# Recognizing a Glutamine Loop on G10 Protein

A glutamine stood out in a loop of the eukaryotic G10 protein, with a lysine on one side and a glycine and a tyrosine on the other. This loop formed part of the site for a 91-residue helical minibinder. The structures and binding outcomes described here were all computed predictions, not measurements.

Target sequence: MVKQFTNVPIPQGWDQIKDELEKYNEMMREAENSSTKGKKKNEYLWPIYRINHLRSRFIYTKYYLDKEISRDLYEYCLDHGYADKDLIAKWKKQGYEYLCCINCISTSNTNYGTTCICRVPRDQLQDDGEDIECINCGCNGCST

Starting binder: MSPEERKEMLKKAAELLEIAEKLKNEKLTKKQRNVVYIIIYDIKNMMKTDDPADKEEFREEDIKRAEFLKKEVSSEEQKELLQQILDILNQ

In the starting model, binder helix 2 ran from target Val120 and Pro121 to that glutamine, Gln94. Helix 3 met target Lys90, Lys93 and Tyr96, along with the loop from Tyr112 to Thr115. Each mutant was compared with the running best, initially this design.

## Phe58 to Trp

Mutating binder Phe58 to Trp was predicted to destabilize the complex. The phenyl ring, on helix 3, had rested against target Tyr96, whereas the mutant could not be placed reliably. The larger indole may have been too bulky for that space.

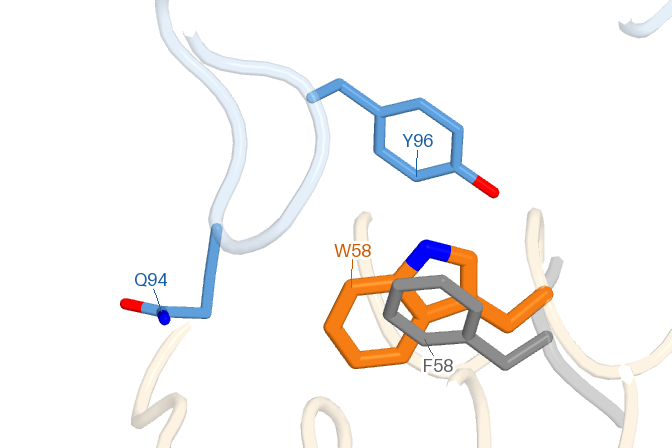
Phe58 to Trp near target Gln94 and Tyr96, with the old side chain gray, the new one orange and target residues blue. The close-ups each come from a single predicted structure, whose polar contacts are dashed; only those that persist from model to model count as bonds in the text.

## Tyr41 to His

The Tyr41 to His mutant, altered in helix 2, ranked lower. Tyrosine had hydrogen-bonded to the backbone of target Gly95 and Thr144 and lain against Gly95, Pro121 and Ser143. No dependable pose emerged with histidine, which was perhaps too short to span these partners.

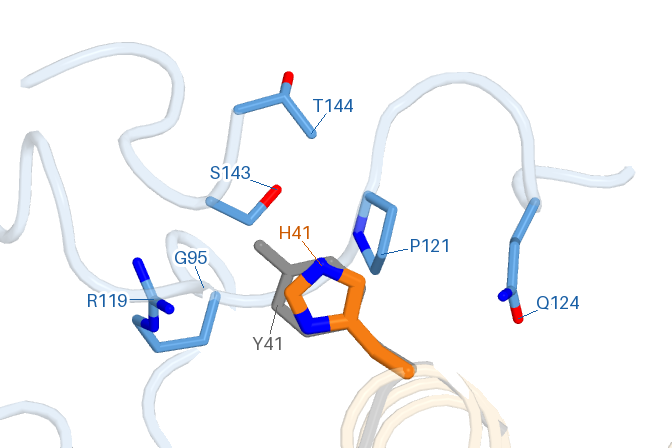
Tyr41 to His among target Gly95, Pro121, Ser143 and Thr144.

## Glu61 to Gln

Changing Glu61 to Gln in helix 3 left the ranking about level, and the mutation was not kept. Glutamate had no steady partner, and the neutral amide only grazed target Ile105 and Thr107. Binder Tyr41 also lost its packing against target Gly95.

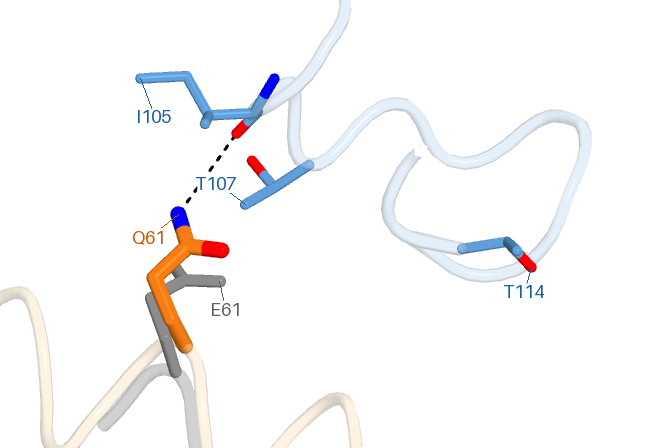
Glu61 to Gln near target Ile105, Thr107 and Thr114.

## Lys31 to His

For Lys31 to His, in helix 2, the predicted effect was negative. Lysine had leaned on target Tyr112, but the mutant's placement was uncertain. A flexible run of methylene groups may have followed the aromatic ring better than a short, rigid imidazole.

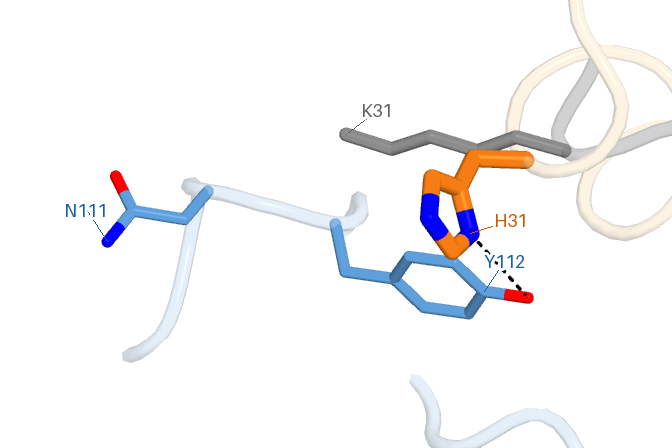
Lys31 to His beside target Asn111 and Tyr112.

## Asn45 to Tyr

The helix 2 mutation Asn45 to Tyr was expected to reduce affinity. Asparagine had both touched and hydrogen-bonded to target Gln94. The mutant gave no trustworthy arrangement, suggesting that a large ring could not stand in for the compact amide.

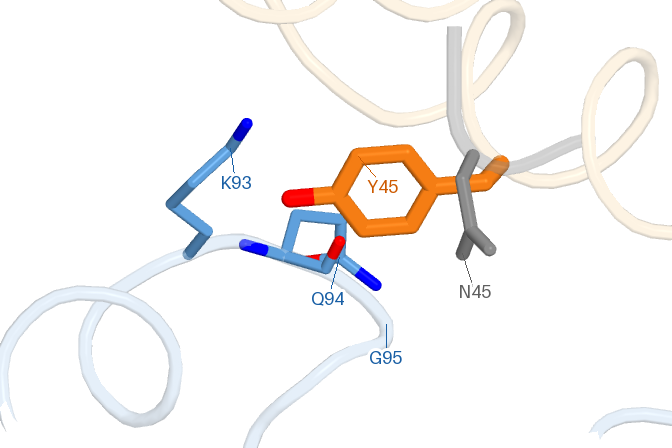
Asn45 to Tyr, laid onto the earlier design's pose, near target Lys93, Gln94 and Gly95.

## Lys31 to Ile

Mutating binder Lys31 to Ile lowered the ranking. Where lysine had met target Tyr112, the model offered no reliable geometry. Hydrophobicity alone appeared insufficient, and isoleucine, like histidine, may have lacked lysine's reach or charge.

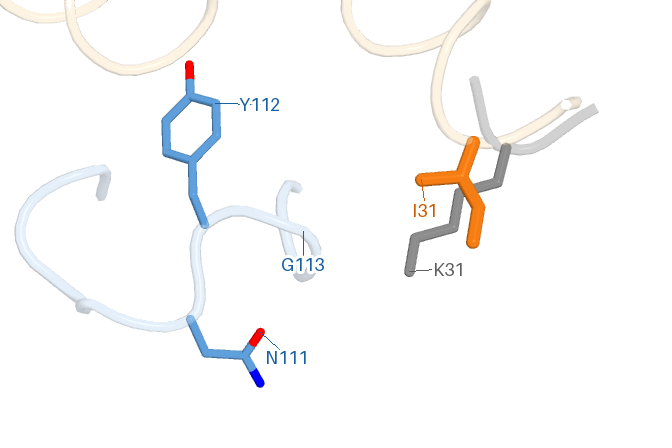
Lys31 to Ile beside target Asn111, Tyr112 and Gly113.

## Glu57 to Lys

The charge reversal Glu57 to Lys, in helix 3, had a roughly neutral predicted effect and was not retained. Salt bridges to target Lys90 and Lys93 gave way to a glancing contact with Thr114, and the binder shifted. Its Lys30 gained a hydrogen bond to the backbone of target Asp131, while its Tyr37 switched backbone partners from Gln124 to Gln126. These gains may have offset the lost bridges.

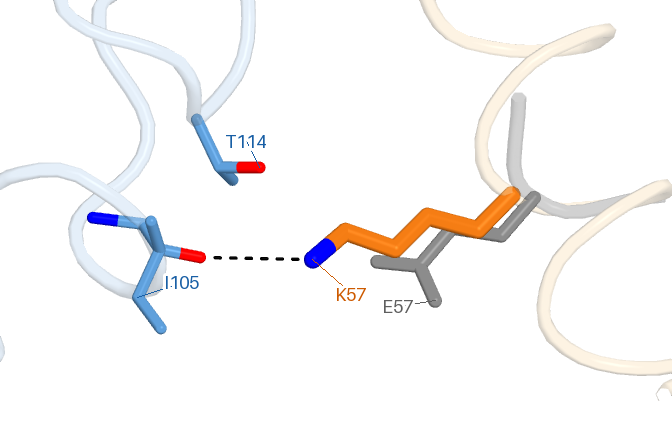
Glu57 to Lys near target Ile105 and Thr114, with the old binder laid onto the new pose.

## Phe68 to Asp

Phe68 to Asp, in helix 3, was predicted to destabilize the complex. The ring had covered target Tyr112 and Gly113, and without it the binder found no convincing position. A small carboxylate, costly to strip of water, probably suited that surface poorly.

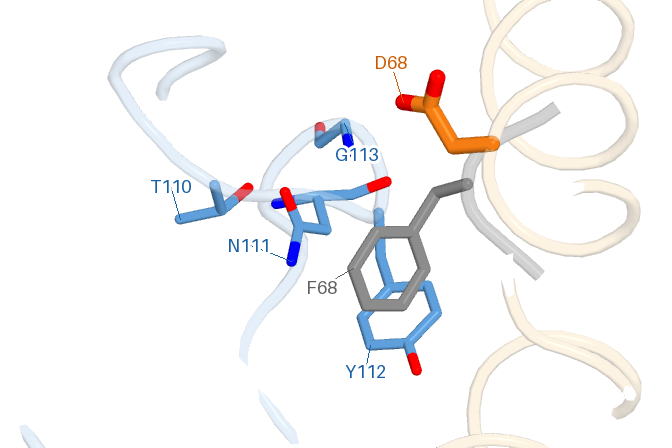
Phe68 to Asp near target Asn111, Tyr112 and Gly113.

## Asp54 to Asn

The Asp54 to Asn mutant ranked higher and became the running best. Aspartate, in helix 3, had merely brushed target Lys93 and Gln94, whereas asparagine settled against Lys93 and hydrogen-bonded to the Gln94 backbone. An amide can donate as well as accept hydrogen bonds, which may have suited this loop. The gain came although binder Tyr41 lost its bond to target Thr144, and binder Glu57 its bridge to Lys93.

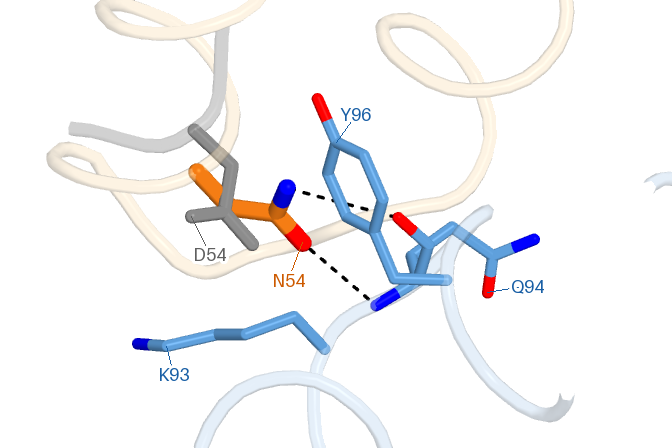
Asp54 to Asn beside target Lys93, Gln94 and Tyr96.

## Glu57 to Arg

With Asn54 in place, binder Glu57 to Arg was expected to reduce affinity sharply. Glutamate had paired with target Lys90 and touched Tyr96; arginine yielded no credible pose. Repulsion from Lys90 was plausible, but lysine had been tolerated in the starting design, so charge alone could not explain the result.

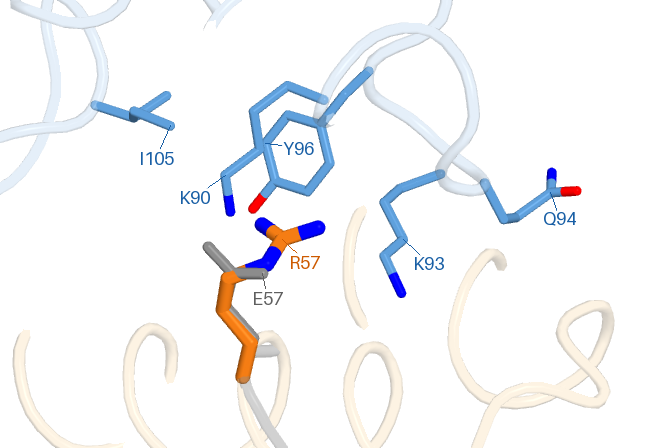
Glu57 to Arg, laid onto the earlier design's pose, near target Lys90, Lys93 and Tyr96.

## Asn45 to Ser

The predicted effect of binder Asn45 to Ser was strongly negative. Asparagine had hydrogen-bonded to target Gln94 and fitted against both Gln94 and Gly95, while the mutant's binding mode remained unresolved. With serine probably too short and tyrosine too large, the position appeared to need the amide's particular reach.

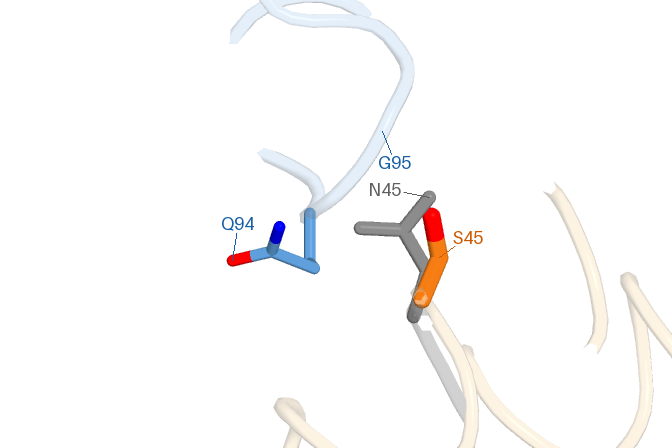
Asn45 to Ser beside target Gln94 and Gly95.

## Arg65 to Asn

Arg65 to Asn, in helix 3, was predicted to stabilize the complex and joined Asn54 in the running best. Arginine had hydrogen-bonded to target Thr115. Asparagine kept that interaction, bonded to the Thr115 backbone too and nestled against Thr114, suggesting that a short polar group matched this loop more closely.

Helix 2 contacts also changed. The binder gained contacts with target Ile117, Thr114 and the Leu125 backbone, while its Asn34 and Tyr37 left Val120 and its Lys30 left Glu130.

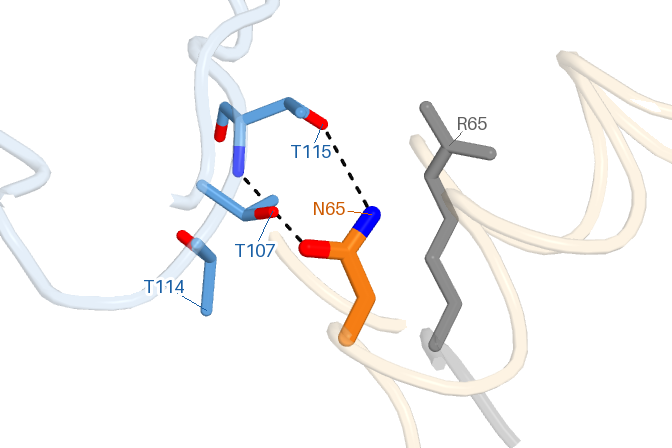
Arg65 to Asn near target Thr107, Thr114 and Thr115.

## Phe58 to His

Binder Phe58 to His was expected to enhance affinity and was carried forward with Asn54 and Asn65. Phenylalanine had simply lain against target Gln94 and Tyr96. Histidine stayed against Tyr96 and added hydrogen bonds to that residue and the Gln94 backbone. A compact polar ring seemed to satisfy these groups without tryptophan's bulk.

Binder Asn34 and Tyr37 returned to target Val120, and binder Ile38 met Thr115, as the helix 2 contacts gained with Asn65 disappeared.

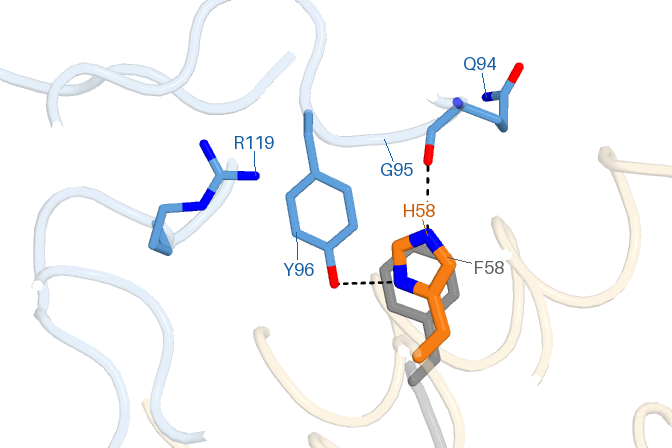
Phe58 to His among target Gln94, Gly95, Tyr96 and Arg119.

## Glu57 to Tyr

The binder's Glu57 to Tyr mutant ranked far lower. Tyrosine made contact with target Lys90, Lys93 and Tyr96 but could not preserve the Lys90 salt bridge. Despite gains elsewhere, including a hydrogen bond from binder Asp42 to Tyr96, target Gln94 lost its hydrogen bond with binder Asn45 and its packing with Thr49. The added contacts apparently did not repay these losses.

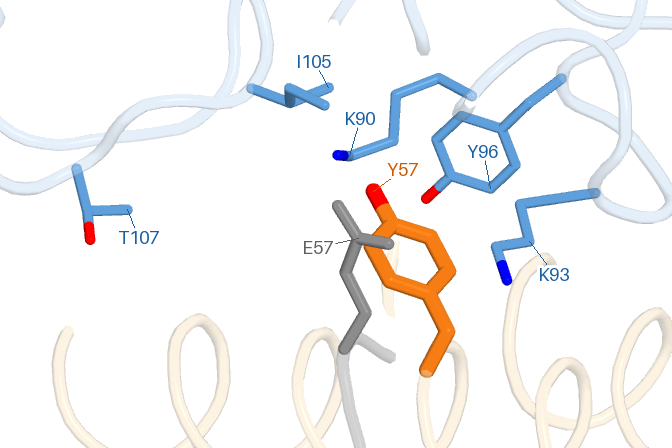
Glu57 to Tyr near target Lys90, Lys93 and Tyr96.

## Asn54 to Asp

Reverting binder Asn54 to Asp had a negative predicted effect, so asparagine stayed. Aspartate retained the contact with target Lys93 and a bond to the Gln94 backbone, but no longer packed against Gln94. Binder His58 lost its hydrogen bond to target Tyr96, and binder Tyr41 and Asn45 their packing against Gly95. The neutral amide thus seemed to support the surrounding network.

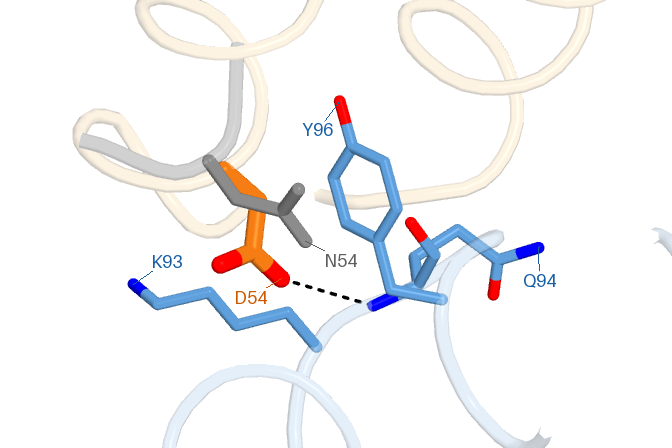
Asn54 to Asp beside target Lys93, Gln94 and Tyr96.

## Glu77 to Lys

Glu77 to Lys, in helix 4, left the ranking essentially unchanged and was not adopted. Neither side chain made steady contact with the target, consistent with a position outside the interface.

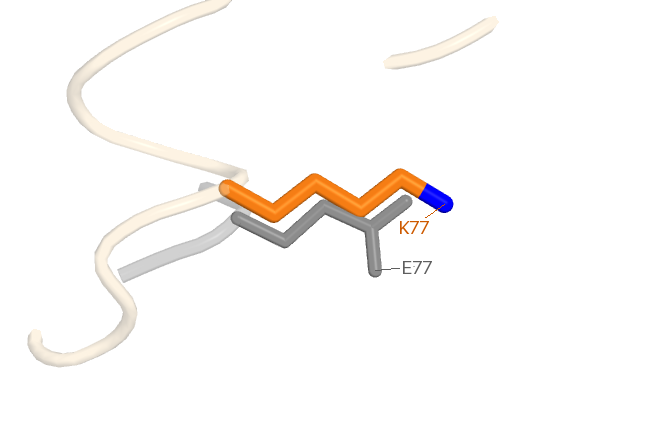
Glu77 to Lys, with no target residue close enough to be drawn.

## The resulting design

The overall best combined Asp54 to Asn, Arg65 to Asn and Phe58 to His, all in helix 3. It ranked far higher than the starting binder, and its interface was predicted with confidence.

Final binder: MSPEERKEMLKKAAELLEIAEKLKNEKLTKKQRNVVYIIIYDIKNMMKTDDPANKEEHREEDIKNAEFLKKEVSSEEQKELLQQILDILNQ

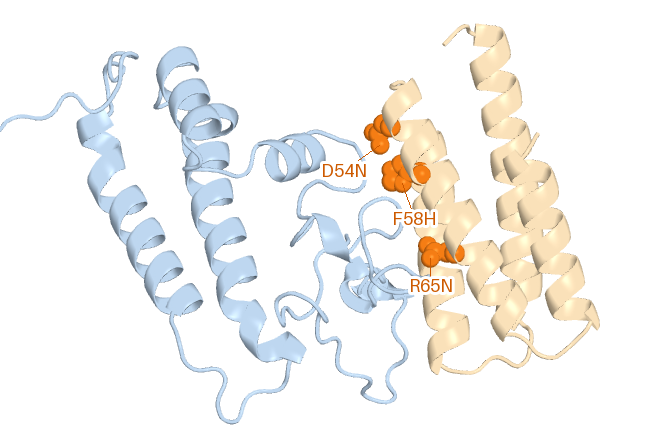
The whole final complex, with the target pale blue, the binder pale orange and binder Asn54, His58 and Asn65 as orange spheres.

## What the target asked of a binder

The predictions favored compact hydrogen-bonding side chains around target Gln94 and Tyr96: asparagine at binder positions 45 and 54, and histidine at 58. Binder position 41 favored tyrosine, which reached target Gly95, Pro121 and Ser143, and position 57 favored keeping the glutamate paired with Lys90.

Along target Gly113 to Thr115, the preferred binder residues were asparagine at 65 and phenylalanine at 68. Binder Asn34, Tyr37 and Ile38 covered target Val120, though they were never varied. Lysine at binder position 31 outranked histidine and isoleucine, although it was not among the final contacts.

The models argued against larger rings at 45 and 58, shorter side chains at 31, 41 and 45, acidic residues at 54 and 68, and arginine or tyrosine at 57. Each retained mutation instead supplied a modestly sized polar group that hydrogen-bonded to the backbone of a target loop.